The surface this binder covered on TsaE, a bacterial protein of tRNA threonylcarbamoyladenosine biosynthesis, was a patch of helices and loops where hydrophobic and aromatic side chains lay beside a cluster of acidic ones. All structures and binding outcomes here were computed, not measured.

Target sequence: MPDVKLQKFEPESFESDSPRNTELIAEEFAKRLKPSDFIALNGPLGAGKTKFTSGIIRFFCGDTIAASPTYSIMNNYRCGGININHFDFYRLKNVCDLENCGFFDSLESGNMTIAEWTDTVKIDYRKYAAGNYYSINIGIIRSKKNKEKRNIKIEKIL

Starting minibinder, 64 residues: SLTLAEIRRILLAVTFKRDFLRGLSAFLESGQIDNAEGADILMAWRPAMKPYREKYGLTKEDMA

Predicted structure:
């Protein structure tokens, strides 16, 4: 009998050698997304979280360029019946800030919600997702030739 | 259009939300509760605000 755990939520790993390749991986990933899905991105500064987000937004919105909302905390994109809210938790302190920036409203209203730096505010995000919940971790891989690559790990949590 | 009674309820809700979150943040900053506990408290509180967002068409910006 096959192991049910292995059938349901296998992590995927990808290697990226450029910001454009990161965008292309994100565009392919976006094909599986539904309007109410939650996507959490973590990884060190400069790993490519915002570039990955740009790939998702490009898939739904075309040539729109995503910028990190570090100061504004959130950017909204409305594209062809999809409403996407892109959050950056880097400067947030606690769960009150999540309420104040509209994060919980975004999930509750059935918006596609993309949040960078979710490790900054440690809560059980599974409890609040309205749709699927994907965790994306982007790491930096050093090579012998000093060229930095990225490892992109995609895991479906719900 | 909004009535005076509706306007007053909205203003009270906005003030209540601000004061509630200020208090909750103080408990978090002092370490008396952690973020998981804060989230539980917040989720118990949020249903009280939902009618104002849905009934009057208010966004997060209107309630901040």

In the starting model, the binder's second helix set Lys17 and Leu21 against target Glu99, Leu24 against Cys96, and Leu28 against Asn94. Its third helix brought Leu42 and Met43 onto target Phe104, while Asp40, Arg46 and Arg53 formed salt bridges across the interface. Each mutant was made from the current lead and compared with it, beginning with this design.

The binder bearing M43I was predicted to engage the target about as tightly as the starting design. Like methionine, isoleucine at this third-helix position rested against target Phe104 and Tyr128, so either hydrophobic side chain seemed to suit those rings. Binder Leu21 and Leu42 picked up contacts with target Cys96 and Val95, respectively, without a clear benefit, and Met43 stayed.

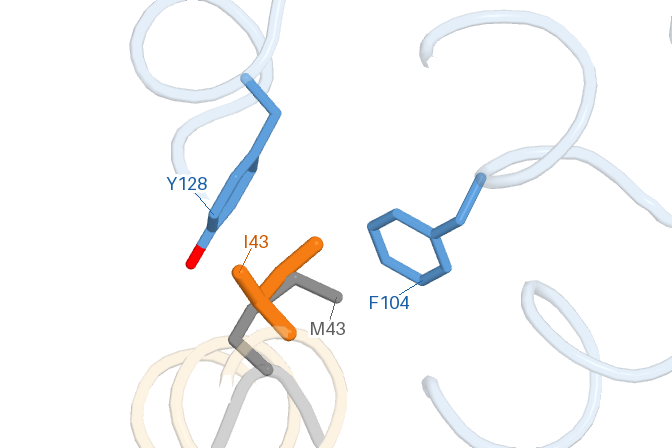
M43I is shown with the old side chain in gray, the new one in orange, and target Phe104 and Tyr128 in blue. Each close-up shows one of several predicted models, with close polar atoms joined by dashes; the discussion ignores those that don't recur across predictions.

The L28F variant's predicted affinity for the target decreased. Both side chains reached from the second helix to target Asn94, so the contacts offered no clear explanation. A bulky, rigid ring may have fitted less comfortably against that small polar residue. Leu28 was kept.

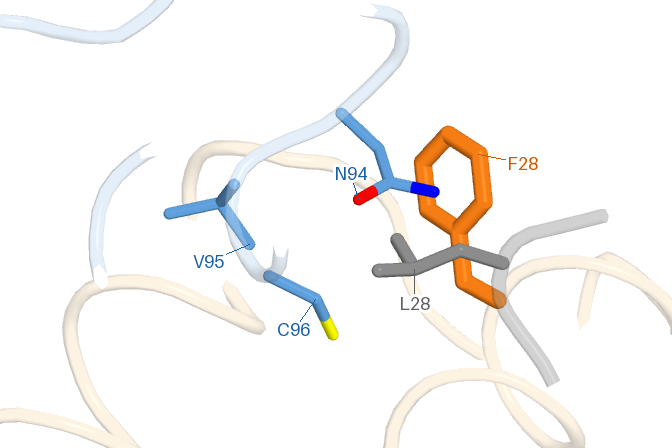
L28F is shown beside target Asn94, Val95 and Cys96.

Modeling suggested that, upon K50F, the binder gained affinity for the target. Neither lysine nor phenylalanine at this third-helix position made a lasting target contact. The binder shifted on the surface, however, and its loop residue Lys60 stopped resting against target Asn100 and Cys101. The contacts did not explain the gain, which may have been indirect. This mutant became the current lead.

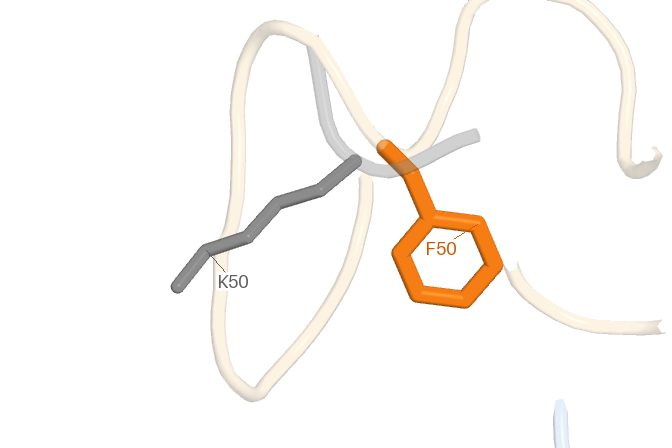
K50F is shown with the old binder laid onto the new pose and no target residue near enough to draw.

With S25N and P51R together, the binder's modeled grip on the target tightened. In the second helix, Ser25 had only grazed target Asn94 and Cys96, whereas the longer Asn25 hydrogen-bonded to Asn94, a natural pairing of amides. Position 51, in the third helix, had no steady partner before or after. The pose shifted again: binder Ala39 settled against target Tyr128, binder Asp40 hydrogen-bonded to that tyrosine, and binder Lys60 paired with target Asp105. Neither edit could be credited alone, and both were carried forward.

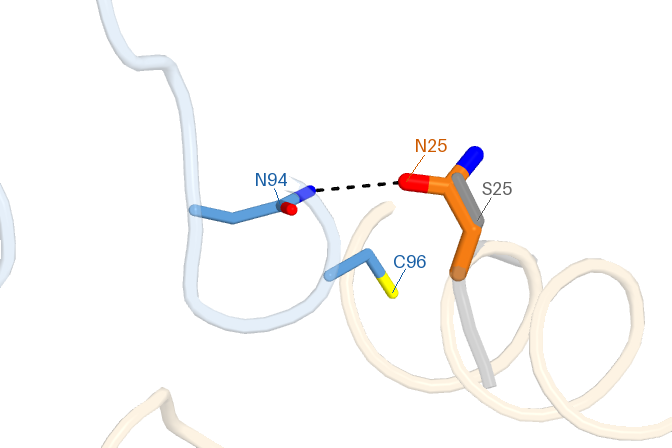
S25N is shown with target Asn94 and Cys96.

The binder bearing G38S and K60R was predicted to engage the target less tightly than the current lead. Ser38, in the third helix, pressed against target Val95 where glycine had scarcely reached it, and Arg60 preserved the loop's salt bridge to target Asp105. Other binder residues even gained contacts around target Val95 and Cys96, so the extra contact was no guide to the outcome. The cause remained unclear, and both edits were dropped.

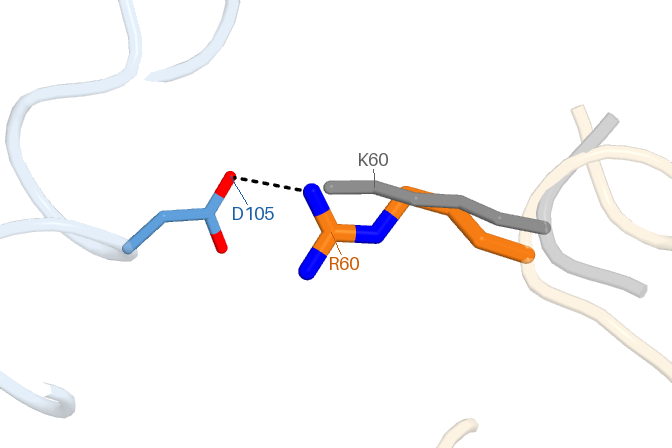
K60R is shown next to target Asp105.

For the mutant combining L24Y and F50Y, predicted affinity decreased sharply. Binder Leu24 had lain against target Cys96, and Phe50 by now brushed target Glu108, but the mutant could not be placed on the target with confidence. Tyrosine may have been too large for the space at position 24, though without a reliable structure or separate edits that remained a guess. Neither edit was kept.

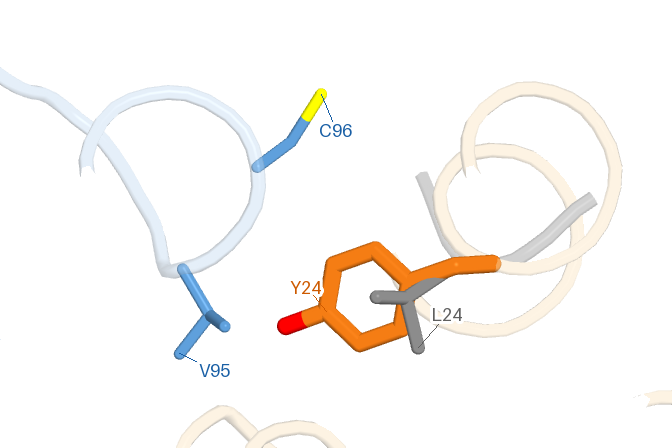
L24Y is shown with target Val95 and Cys96.

Modeling suggested that, upon F50K, the binder lost affinity. Restoring the original lysine removed the faint contact with target Glu108, and no steady salt bridge replaced it despite the opposite charges. Farther away, binder Lys17, Leu21 and Ala39 lost packing against target Glu99, Cys96 and Ile123, respectively. This supported the inference that Phe50 influenced how the whole binder sat, and it stayed.

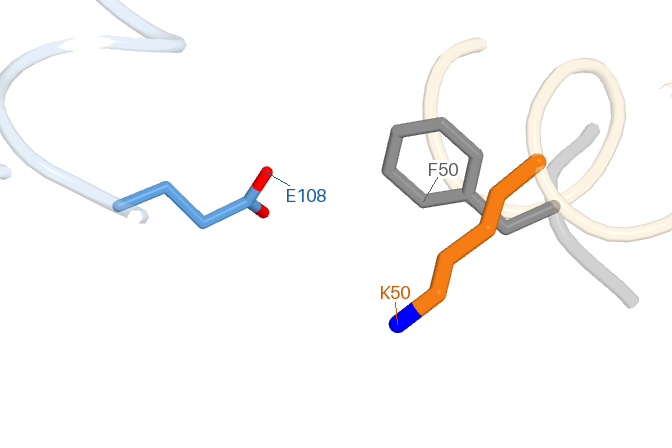
F50K is shown near target Glu108.

The computed grip of the M43K variant loosened. Methionine had covered target Phe104 and Tyr128, while lysine only skimmed Tyr128, and binder Ala39 and Asp40 lost their contacts with that tyrosine too. Since isoleucine had been tolerated, this aromatic patch appeared to prefer a nonpolar partner to a charge that needs to stay hydrated. The edit was discarded.

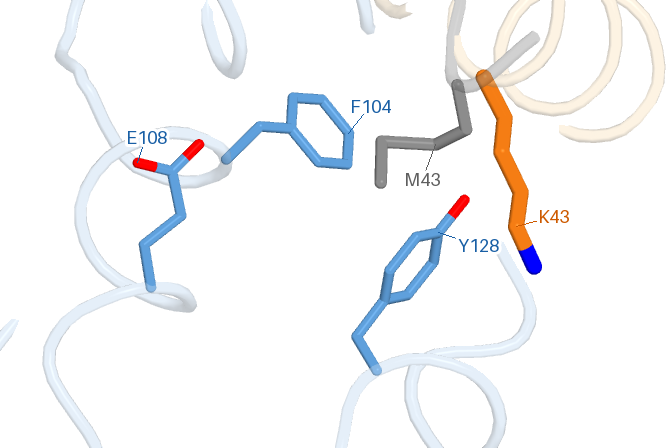
M43K is shown among target Phe104, Glu108 and Tyr128.

The binder bearing L21F and D40E was expected to engage the target far less tightly than the current lead. Phe21 kept leucine's contacts with target Cys96 and Glu99, but binder Lys17, one helical turn away, lost both its packing and its salt bridge with Glu99. Glu40 still paired with target Lys127 but lacked aspartate's hydrogen bond to Tyr128. The ring may have crowded out Lys17, or the longer acid may have fitted poorly. The effects could not be separated, and both edits were dropped.

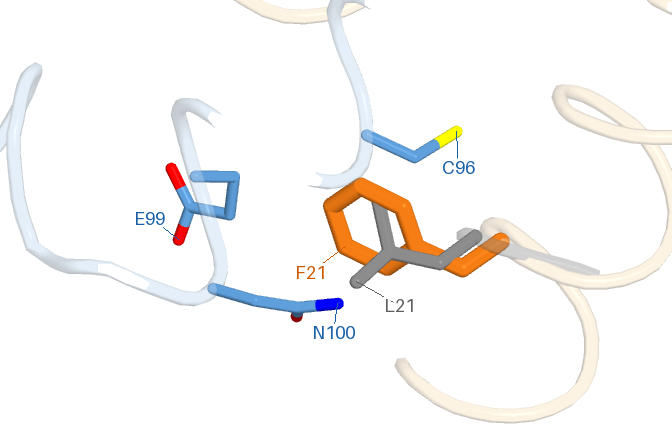
L21F is shown with target Cys96, Glu99 and Asn100.

With V14I and K60P, predicted affinity was roughly maintained. Both positions lay in binder loops. Residue 14 had no persistent target contact in either form, while proline at 60 gave up the salt bridge to target Asp105. That bridge apparently contributed little, as is common for charge pairs on flexible loops. The current lead was unchanged.

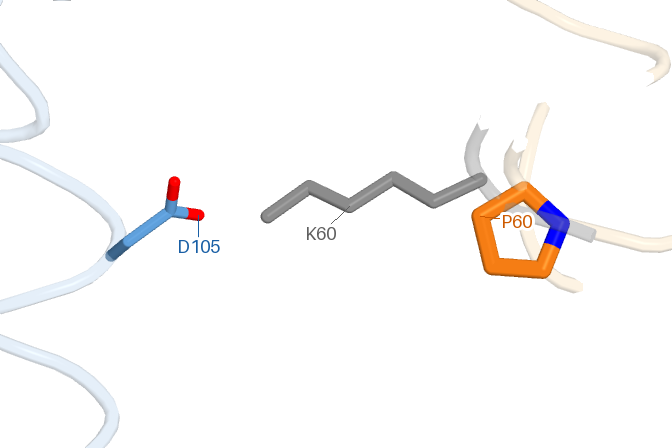
K60P is shown beside target Asp105.

Modeling suggested that, upon L42K, the binder lost a great deal of affinity. Leu42 had nestled against target Glu99 and Phe104, and the mutant yielded no trustworthy bound arrangement. Lysine might have looked like a good partner for the glutamate, but the position probably needed a nonpolar side chain against the phenylalanine ring. Leu42 was retained.

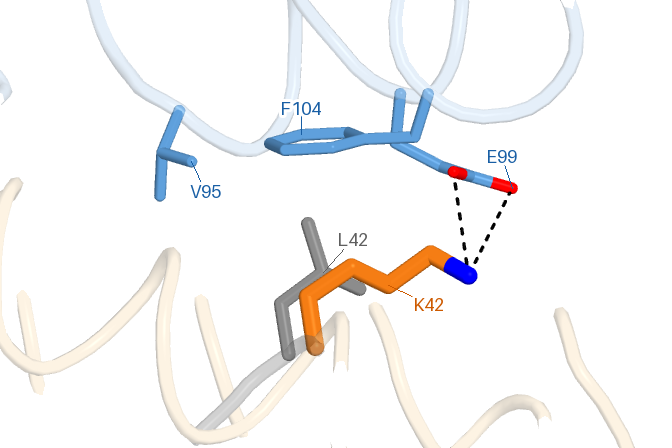
L42K is shown with target Val95, Glu99 and Phe104.

The modeled grip of the K17R variant neither tightened nor loosened appreciably. Arginine preserved lysine's packing and salt bridge with target Glu99, and added hydrogen bonds to that residue's backbone and to target Asn100. Either positive side chain seemed sufficient, perhaps because the new bonds merely replaced ones with water. Lys17 stayed.

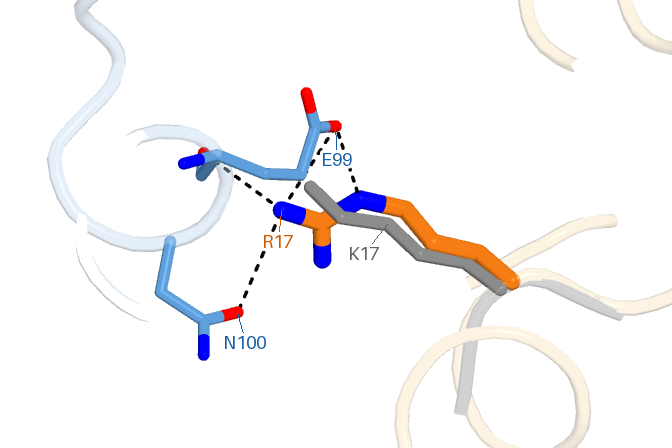
K17R is shown alongside target Glu99 and Asn100.

The binder bearing L42Q was predicted to hold the target far less tightly than the current lead. Glutamine still contacted target Glu99 and Phe104 and even hydrogen-bonded to Glu99. However, binder Ala39 and Asp40 lost their contacts with target Tyr128, and binder Lys60 lost its salt bridge. Together with L42K, this suggested that a polar group, charged or neutral, was a poor substitute for leucine's hydrophobic surface. The edit was rejected.

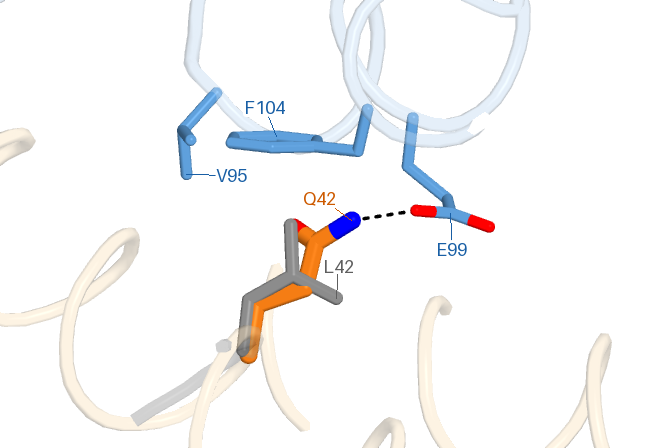
L42Q is shown amid target Val95, Glu99 and Phe104.

The R46N variant's computed affinity fell steeply. From the third helix, Arg46 had formed salt bridges with target Glu99, Asp105 and Glu108 while lying against Phe104. The short, neutral asparagine hardly reached Glu99, and binder Ala39 and Asp40 again lost contact with target Tyr128. Arginine's length and broad, positively charged tip appeared well matched to this acidic cluster, and it remained in place.

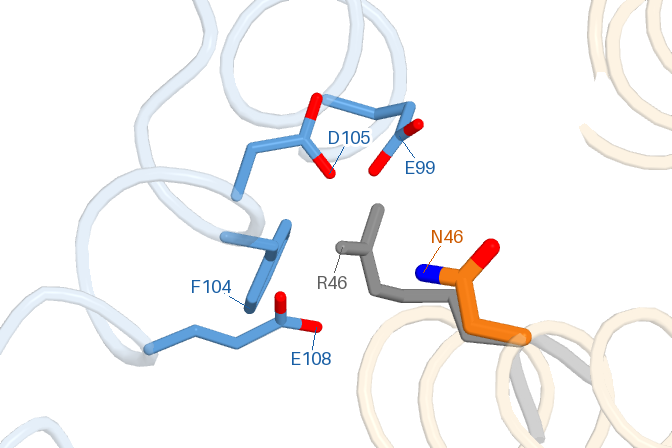
R46N is shown with target Glu99, Phe104, Asp105 and Glu108.

Modeling suggested that, upon A39G, the binder lost much of its affinity. The alanine, in the third helix, had tucked against target Ile123 and Tyr128. Glycine made a backbone hydrogen bond to Tyr128 instead, and binder Ala36 gained one with target Lys122, while the binder's Lys60 salt bridge disappeared. Removing the methyl group probably cost a snug hydrophobic fit, and glycine may also have destabilized the helix. Ala39 was kept.

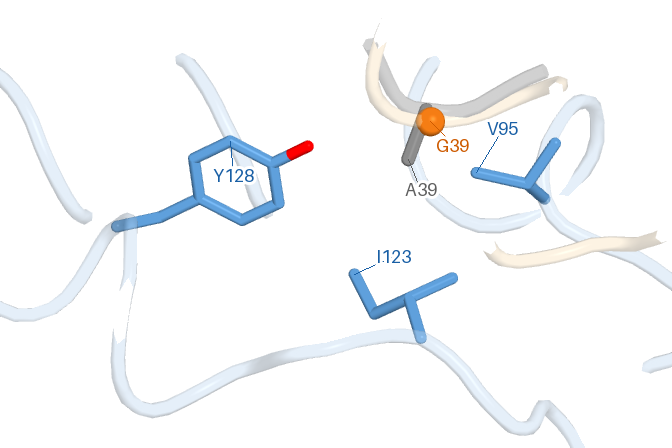
A39G is shown near target Val95, Ile123 and Tyr128.

The predicted grip of the K60S variant stayed about the same. Serine lost the loop's salt bridge to target Asp105 and found no steady replacement. As a single edit, it showed more directly than the proline mutant that this pairing was dispensable in the model. With no gain, it was not adopted.

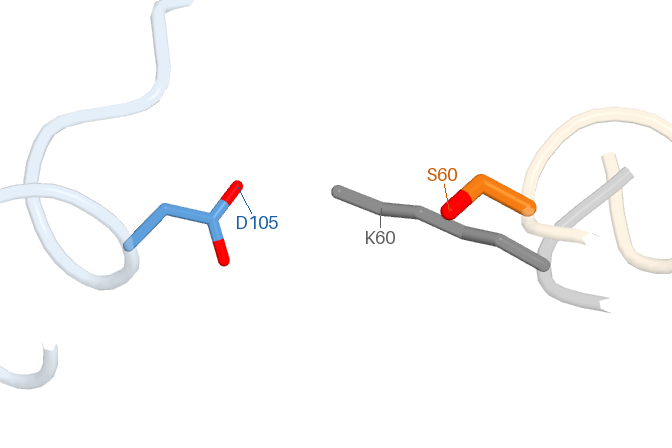
K60S is shown with target Asp105.

The binder bearing R46S was expected to engage the target much less tightly than the current lead. Serine kept none of arginine's contacts with the target's acidic cluster or Phe104. Binder Ala39 and Asp40 also parted from target Tyr128, and binder Lys60 from target Asp105. As with asparagine, the losses spread beyond the edited site, suggesting that Arg46 helped seat the whole third helix. The edit was dropped.

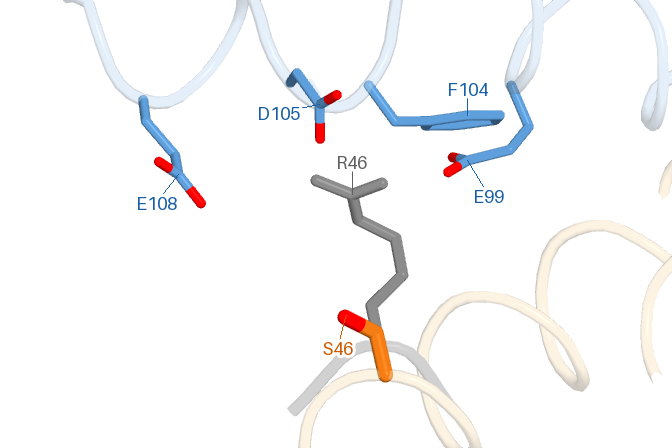
R46S is shown among target Glu99, Phe104, Asp105 and Glu108.

The D40I variant's predicted affinity for the target increased. Aspartate had made a salt bridge with target Lys127 and a hydrogen bond to Tyr128, whereas isoleucine only brushed those residues, so the contacts alone did not account for the gain. The polar bonds may not have repaid the cost of stripping water from the carboxylate, or isoleucine may have suited the helix better than aspartate. The edit was carried forward.

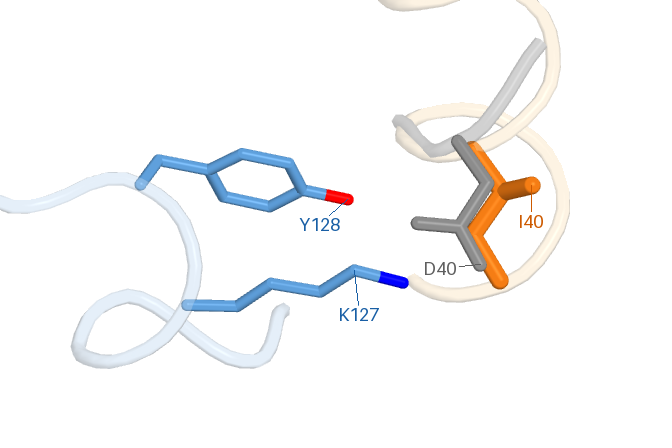
D40I is shown beside target Lys127 and Tyr128.

The best design overall carried S25N, D40I, K50F and P51R. It was predicted to bind far better than the starting design, and its interface was modeled with confidence.

Final sequence: SLTLAEIRRILLAVTFKRDFLRGLNAFLESGQIDNAEGAIILMAWRPAMFRYREKYGLTKEDMA

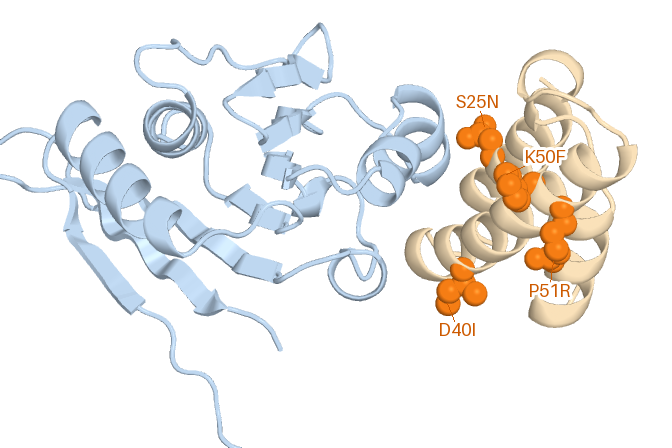
The whole final complex is shown with the target in pale blue, the binder in pale orange, and the side chains that differ from the start as orange spheres.

Against this target, the predictions favored a binder anchored by its third helix: arginine at 46 to reach target Glu99, Asp105 and Glu108, leucine at 42 against Phe104, alanine at 39 against Ile123 and Tyr128, and a hydrophobic methionine or isoleucine at 43 against Phe104 and Tyr128. On the second helix, they accepted lysine or arginine at 17 for target Glu99 and preferred leucine to phenylalanine at 28. Leucines at 21 and 24 and the Asn25 and Arg51 combination were also favored, though only on evidence from paired edits. At the binder's margins, phenylalanine at 50 and isoleucine at 40 did better than the original charged residues despite little direct contact, and the loop at 60 needed no salt bridge. The changes most clearly disfavored were a short neutral residue at 46, a polar or charged one at 42 and glycine at 39, followed by lysine at 43.